Mutations in a nanobody designed against a Streptomyces barstar (barnase inhibitor) domain-containing protein

Target sequence: MTEHVLTLDLDGVTDKADLMDRCARHLELSDRFARNWDALAESLTGLPDGPESGPVLVVVRNWRRYAGARPEEWEIAQEVFASAADRTPALSVVLALGGSS

Starting nanobody, numbered sequentially rather than by an antibody scheme: QLQLVESGGGLVQAGGSLRLSCTASGSNLVMGWFRQGPGKEREFVAVISPSGDATYYVDSVKGRFTISRDNAKNTLYLQMNSLKSEDTAVYYCAAQYTSQLEFRYWGKGTRVTVSS

Predicted starting complex, target first:
Amino acid sequence: MTEHVLTLDLDGVTDKADLMDRCARHLELSDRFARNWDALAESLTGLPDGPESGPVLVVVRNWRRYAGARPEEWEIAQEVFASAADRTPALSVVLALGGSS
Amino acid sequence: QLQLVESGGGLVQAGGSLRLSCTASGSNLVMGWFRQGPGKEREFVAVISPSGDATYYVDSVKGRFTISRDNAKNTLYLQMNSLKSEDTAVYYCAAQYTSQLEFRYWGKGTRVTVSS
Repeated sequence: MTEHVLTLDLDGVTDKADLMDRCARHLELSDRFARNWDALAESLTGLPDGPESGPVLVVVRNWRRYAGARPEEWEIAQEVFASAADRTPALSVVLALGGSS
Repeated sequence: QLQLVESGGGLVQAGGSLRLSCTASGSNLVMGWFRQGPGKEREFVAVISPSGDATYYVDSVKGRFTISRDNAKNTLYLQMNSLKSEDTAVYYCAAQYTSQLEFRYWGKGTRVTVSS
């Protein structure tokens, strides 16, 4: 059972709106998720408190294309994920190496 | 300064099993195994959370490989069963602190060769 692992697949993500939609779907965020950086930061810190309380590992795949296309957005996204992980001992985030561009 | 040391590589016949180990000198680490086959890019194999409760595998090894850790010994393991020739690679232990997003610390690798 891998219920404590969430895969965030960024294949096809081209901008912030796409990223927020992908986060909502793949991290199973509430329908009321406001789709902005502050909302994402708060949602990430809450992941360990979900129905399967306990450590959560988020694996981010296929991020290189988005990072190259939108480097300033990617910098913000990384800061959001890193800050959430730093503030939330039960949350870990991994950028997968060797994925598609 | 985080140090990662792999061991357990070797030559094994197809269908066989092998267990890799990696010792680490830090705490609160997300750890993983990666591999690089001949003429290929380094690829993700498996990752495990600091507690050991959450694991994730690339599809090609699901059901055959098991990642685990013994936090009392600061040791990461990869049990590889039902080995195939395509599993031939240099296997790398990798780590990141929970506050990081990328694996920043890498071992030198241990070679696994699967012969028919």

However plausible, the structures and binding effects described here are computed predictions, not measurements.

(1) The first candidate carries leucine in place of Glu102, in the binder's CDR3 loop, and its predicted binding is on par with that of the starting design, which remains the baseline. Both side chains rest against target Leu95. The aliphatic part of glutamate probably already supplies what this contact needs.

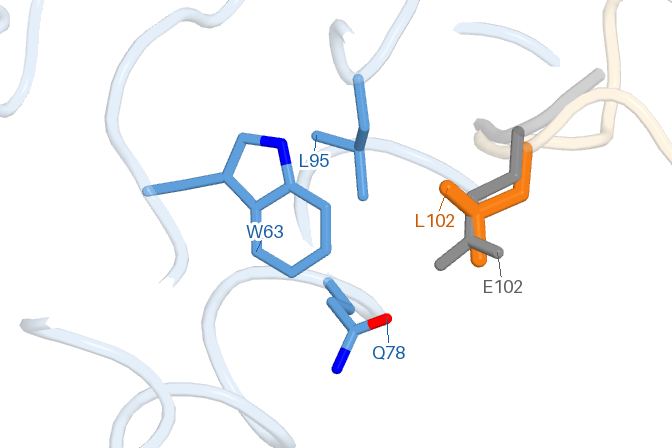
Leucine (orange) in place of binder Glu102 (gray), with target Trp63, Gln78 and Leu95 (blue). These views use one predicted model apiece and draw its polar contacts as dashes; the discussion ignores those that don't recur across predictions.

(2) Relative to the baseline, glycine in place of Asp53, in CDR2, makes the modelled interaction stronger. The aspartate has no steady partner, whereas the glycine backbone hydrogen-bonds to target Glu3. The backbone of binder Ala54 also bonds to Glu3, and binder Tyr56 gains contact with target Arg61. Removing a negative charge may let the loop approach the acidic Glu3. Gly53 is carried forward.

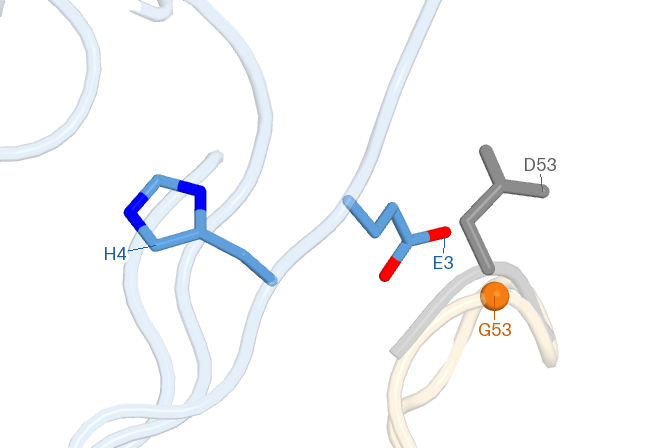
Glycine in place of binder Asp53, with target Glu3 and His4.

(3) With leucine in place of Gly53, leucine in place of Gln96 and lysine in place of Leu101, the binder's hold is expected to loosen greatly. No reliable complex is obtained. In the baseline's CDR3, Gln96 hydrogen-bonds to the backbone of target Val93, while Leu101 lies between a target helix (Gln78, Phe81, Ala82) and strand (Val93, Leu95). Losing that bond or burying a charge in this largely hydrophobic site could each be costly, but the effects are not separated.

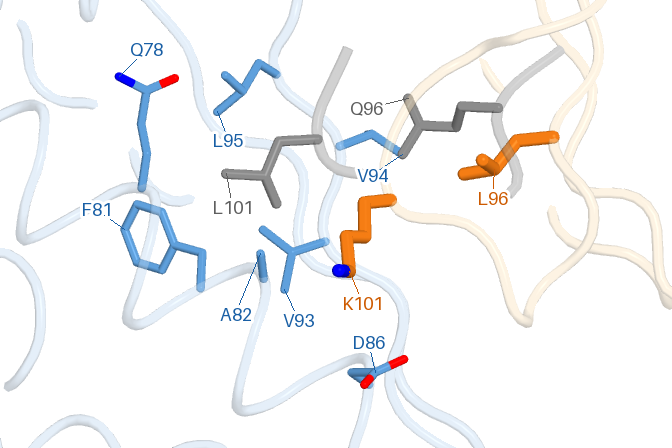
Lysine in place of binder Leu101 and leucine in place of Gln96, with target Phe81, Val93 and Leu95.

(4) Predicted binding with leucine in place of Val47, just before CDR2, holds. Valine only grazes target Leu57, Val59 and Val94, whereas leucine packs against Leu57 and Val94. However, binder Val30 loses contact with Val94, and binder Ser49 and Ser51 lose their hydrogen bonds to target Glu3. The gains and losses may cancel, and Val47 stays.

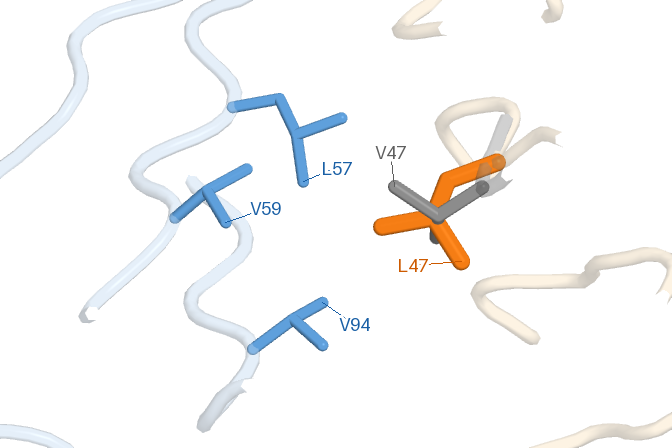
Leucine in place of binder Val47, with target Leu57, Val59 and Val94.

(5) The candidate assessed here has phenylalanine in place of Glu102, and its computed binding is comparable to the baseline's. The ring keeps the contact with target Leu95 and also reaches target Trp63. This added hydrophobic contact brings no evident benefit, and the mutation is not retained.

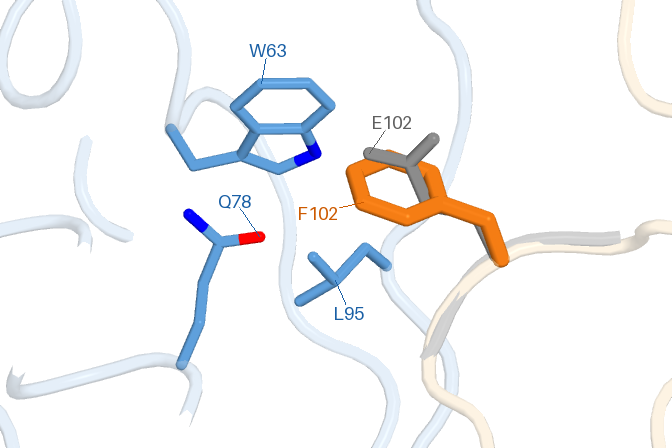
Phenylalanine in place of binder Glu102, with target Trp63, Gln78 and Leu95.

(6) Compared with the baseline, arginine in place of Gln96 makes the predicted interaction far weaker. The binder can no longer be placed on the target with confidence. The glutamine amide hydrogen-bonds to the backbone of target Val93, and the longer, charged arginine presumably cannot reproduce that geometry. Gln96 is kept.

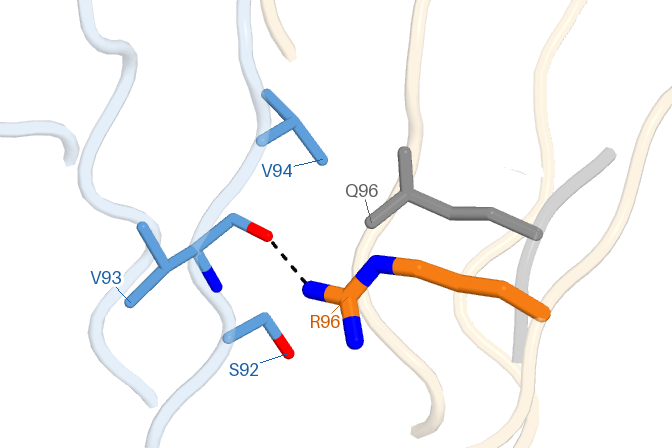
Arginine in place of binder Gln96, with target Ser92, Val93 and Val94.

(7) With aspartate in place of Ser49, in CDR2, the binder's hold is predicted to tighten. The serine's hydrogen bond to target Glu3 gives way to packing against target Pro55, and binder Ala54 gains contact with target His4. Meanwhile, binder Ser51 and Ala54 lose their bonds to Glu3, and binder Val30 leaves target Val94. The loop may settle more favorably, although this mixed exchange does not clearly explain the gain. Asp49 joins the baseline.

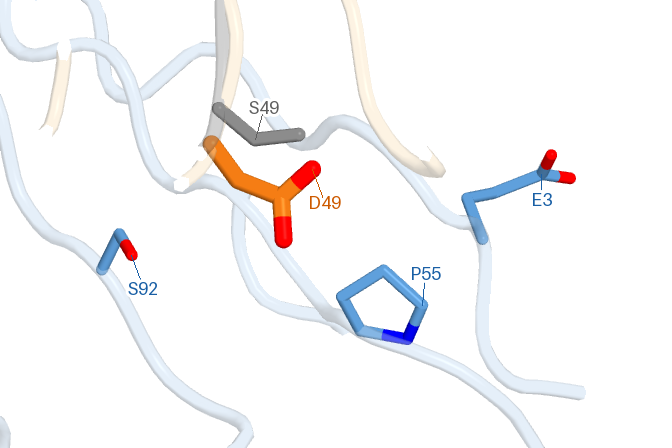
Aspartate in place of binder Ser49, with target Glu3, Pro55 and Ser92.

(8) Modelled binding with serine in place of Ala54, also in CDR2, worsens. Alanine sits against target His4 and Pro55, and serine trades this packing for a hydrogen bond to the Pro55 backbone. The new bond probably fails to repay the lost packing and the cost of stripping water from the hydroxyl. Ala54 stays.

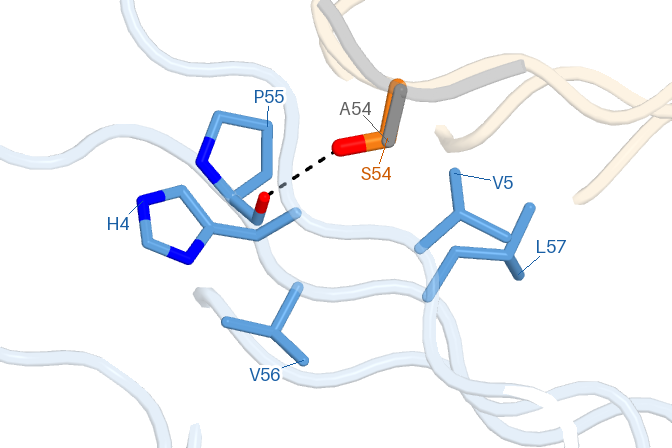
Serine in place of binder Ala54, with target His4 and Pro55.

(9) This candidate has asparagine in place of Asp49, and its predicted binding is far weaker than the baseline's. Where aspartate packs against target Pro55, asparagine only brushes Pro55 and Ser92, and binder Ala54 loses contact with target His4. Because the two side chains are almost the same size, the carboxylate's charge or hydrogen-bonding pattern seems to matter, although no salt bridge is seen. Asp49 is retained.

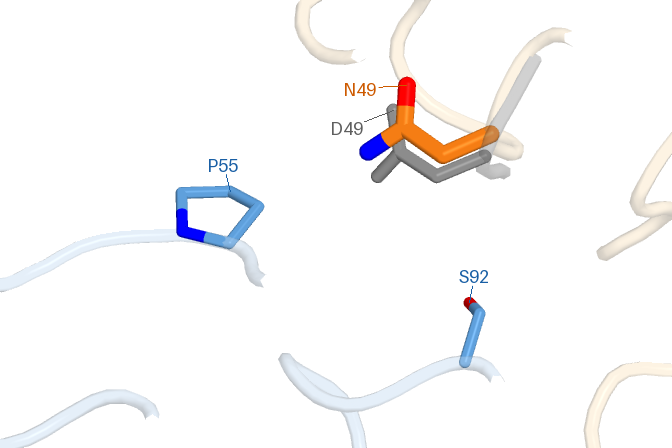
Asparagine in place of binder Asp49, with target Pro55 and Ser92.

(10) Relative to the baseline, phenylalanine in place of both Ala54 and Leu101, together with arginine in place of Phe103, makes the computed interaction far weaker. No dependable binding mode emerges. The new rings may crowd the sites that alanine and leucine occupy, while arginine removes the CDR3 aromatic ring that covers target Val94. The loss cannot be assigned to any one mutation, and none is kept.

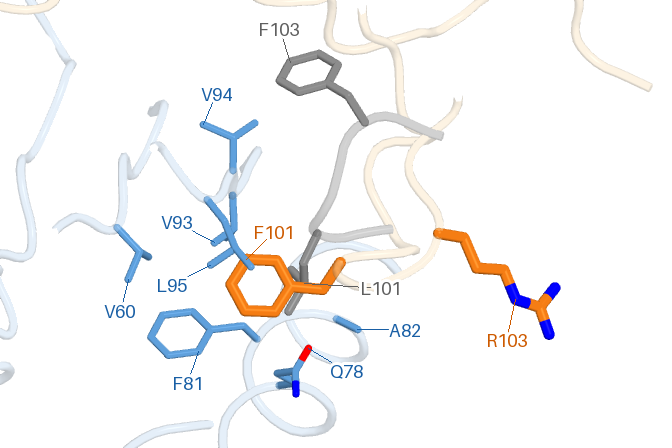
Phenylalanine in place of binder Leu101 and arginine in place of Phe103, with target Phe81, Val93, Val94 and Leu95.

(11) With glycine in place of Thr98, in CDR3, the binder's hold is expected to stay about the same. Threonine makes only glancing contact with target Ala85, Asp86 and Ser92, and glycine only with Ala85. The side chain thus appears to contribute little, and the baseline is unchanged.

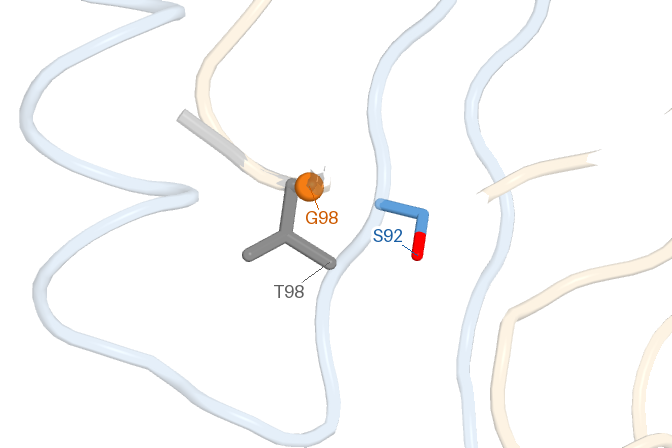
Glycine in place of binder Thr98, with target Ser92.

(12) Predicted binding with isoleucine in place of Thr55, glycine in place of Thr98 and isoleucine in place of Leu101 improves. Ile101 keeps the leucine's contacts with target Gln78, Phe81, Ala82, Val93 and Leu95, including the backbone-to-backbone hydrogen bond with Leu95. Ile55, in CDR2, only skims target Val5 and Leu57, as threonine does, and Gly98 remains peripheral. Binder Val47 now packs against Leu57, which may indicate slightly closer seating. Gly98 alone has little effect and neither isoleucine is examined alone, so the gain belongs to the combination. All three mutations enter the baseline.

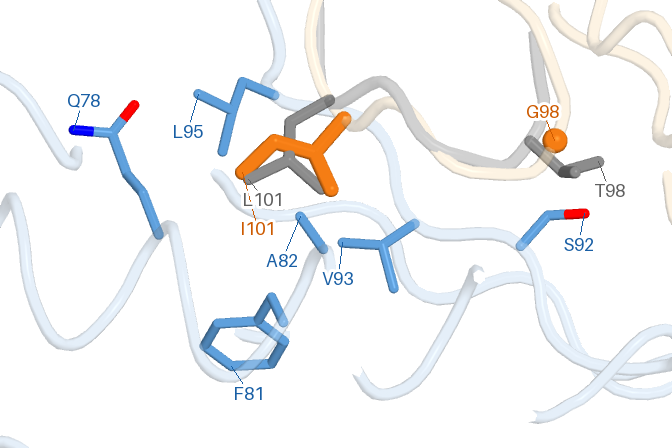
Isoleucine in place of binder Leu101 and glycine in place of Thr98, with target Phe81, Ala82, Val93 and Leu95.

(13) Here the candidate carries valine in place of Ala54, and its modelled binding is weaker than the baseline's. Valine retains the contact with target Pro55 and adds one with target Leu57, but binder Asp49 loses its own contact with Pro55. The branched side chain may displace the loop, which, with the serine result, suggests a position suited to a small nonpolar residue. Alanine is kept.

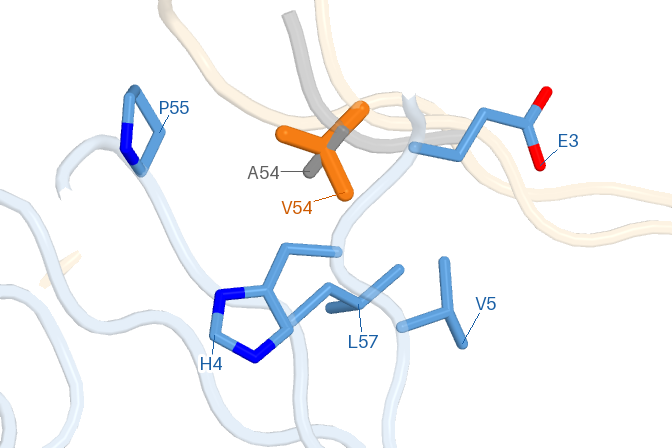
Valine in place of binder Ala54, with target His4, Pro55 and Leu57.

(14) Against the baseline, tyrosine in place of Ala54, tryptophan in place of Tyr56 and glutamate in place of Ser99 make the predicted interaction far weaker. The binder shifts on the target. Tyr54 extends from target Pro55 to Pro89 and Ala90. Trp56, just after CDR2, keeps target Val5, leaves Val59 and spreads over Glu3, Pro55, Val56, Leu57 and Ser92, bonding to the Pro55 backbone. In CDR3, Glu99 gives up the serine's contact with target Asp86, perhaps through charge repulsion. In the binder framework, Phe34 loses target Leu97, and Phe44 moves from target Val94 and Ala96 to Val5 and Leu57. The new contacts apparently do not compensate for the disturbed framework packing, and the baseline stands.

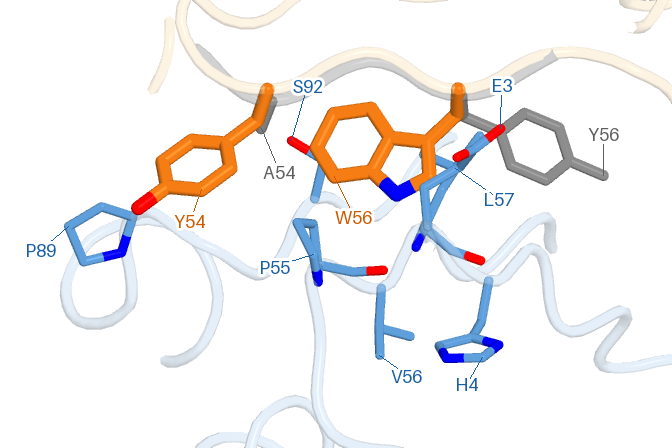
Tryptophan in place of binder Tyr56 and tyrosine in place of Ala54, with the old binder superposed on the new pose and target Pro55, Leu57 and Pro89 shown.

(15) With leucine in place of Asp49, methionine in place of Gly53 and isoleucine in place of Tyr56, the binder's hold is expected to loosen sharply. Leu49 contacts target Pro55 and Leu57, Met53 reaches Pro55, and Ile56 retains target Val5 and Val59. Elsewhere, binder Phe44, Val47 and Ala54 lose their packing against target Val94, Leu57 and Pro55, respectively. Removal of Asp49 is a plausible contributor, given candidate 9, but is not isolated here. None of these mutations is adopted.

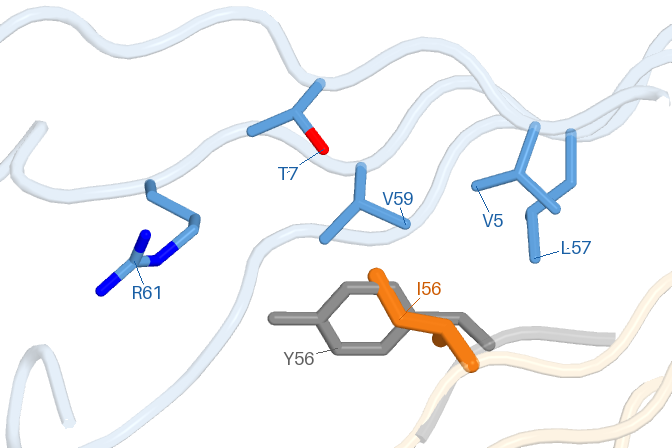
Isoleucine in place of binder Tyr56, with target Val5, Leu57 and Val59.

(16) Computed binding with asparagine in place of Asp49, alanine in place of Gly53 and arginine in place of Gly98 worsens. Unlike glycine, Arg98 hydrogen-bonds to the backbone of target Ala85 and Thr88 and lies against Pro89. However, Asn49 scarcely reaches target Pro55, Ala53 only grazes target Glu3, binder Ala54 loses Pro55, and binder Val47 exchanges target Leu57 for Val94. The decline is milder than with Asn49 alone, so Arg98 may partly compensate, although the baselines differ. The candidate is set aside.

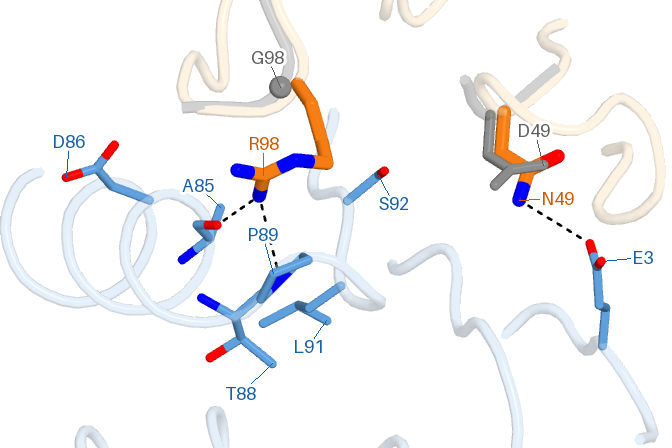
Arginine in place of binder Gly98 and asparagine in place of Asp49, with target Ala85, Thr88 and Pro89.

(17) This candidate has leucine in place of Gly53, and its predicted binding is on par with the baseline's, so Gly53 stays. Leucine packs against target Pro55, which glycine only skims, while binder Ala54 loses its contact there. This tolerance suggests that candidate 2 benefits from removing aspartate more than from glycine itself, and that the loss in candidate 3 arises mainly at position 96, 101 or both.

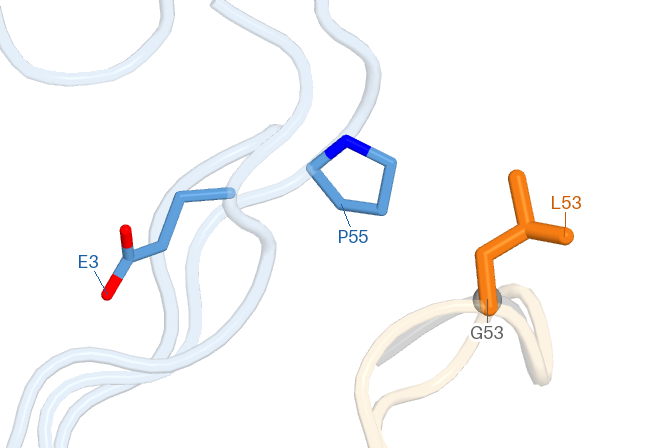
Leucine in place of binder Gly53, with target Glu3 and Pro55.

The best design overall is candidate 12, which differs from the start by Asp49, Gly53, Ile55, Gly98 and Ile101. Its interface is modelled with confidence, and it is predicted to bind far better than the starting nanobody.

Final sequence: QLQLVESGGGLVQAGGSLRLSCTASGSNLVMGWFRQGPGKEREFVAVIDPSGGAIYYVDSVKGRFTISRDNAKNTLYLQMNSLKSEDTAVYYCAAQYGSQIEFRYWGKGTRVTVSS

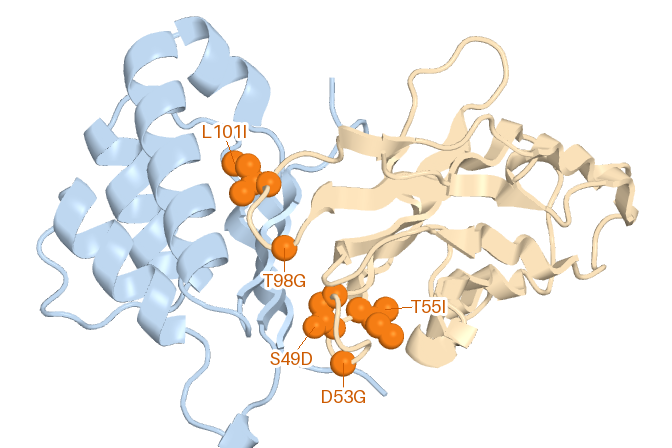
The final complex, with the target in pale blue, the binder in pale orange and the side chains that differ from the start as orange spheres.

The predictions favor a binder that covers the target's hydrophobic strands and hydrogen-bonds to their backbone. In CDR3, this means glutamine at 96 bonded to target Val93, and isoleucine or leucine at 101 between the target helix and Leu95. Binder Phe103 and Trp106 add aromatic cover for target Val94 and Leu97, and binder Ser99 meets target Asp86. In the framework, Phe34 and Phe44 extend the hydrophobic contact, Phe44 pairs its backbone with target Leu97, and Glu41 forms a salt bridge with target Arg64, although none of these three is varied. Around CDR2, the predictions favor aspartate at 49 and alanine at 54 against target Pro55, an uncharged residue at 53, and retention of Tyr56 over target Val5 and Val59. Binder positions 47, 98 and 102 tolerate the single mutations examined without gaining from them.

The mutations to avoid, on these predictions, are arginine at 96, asparagine at 49, and serine or valine at 54. Charged or aromatic residues at 101, aromatic residues at 54 and arginine at 103 are also suspect, though seen only in combinations. Added bulk is not expected to help when its new contacts displace those already in place.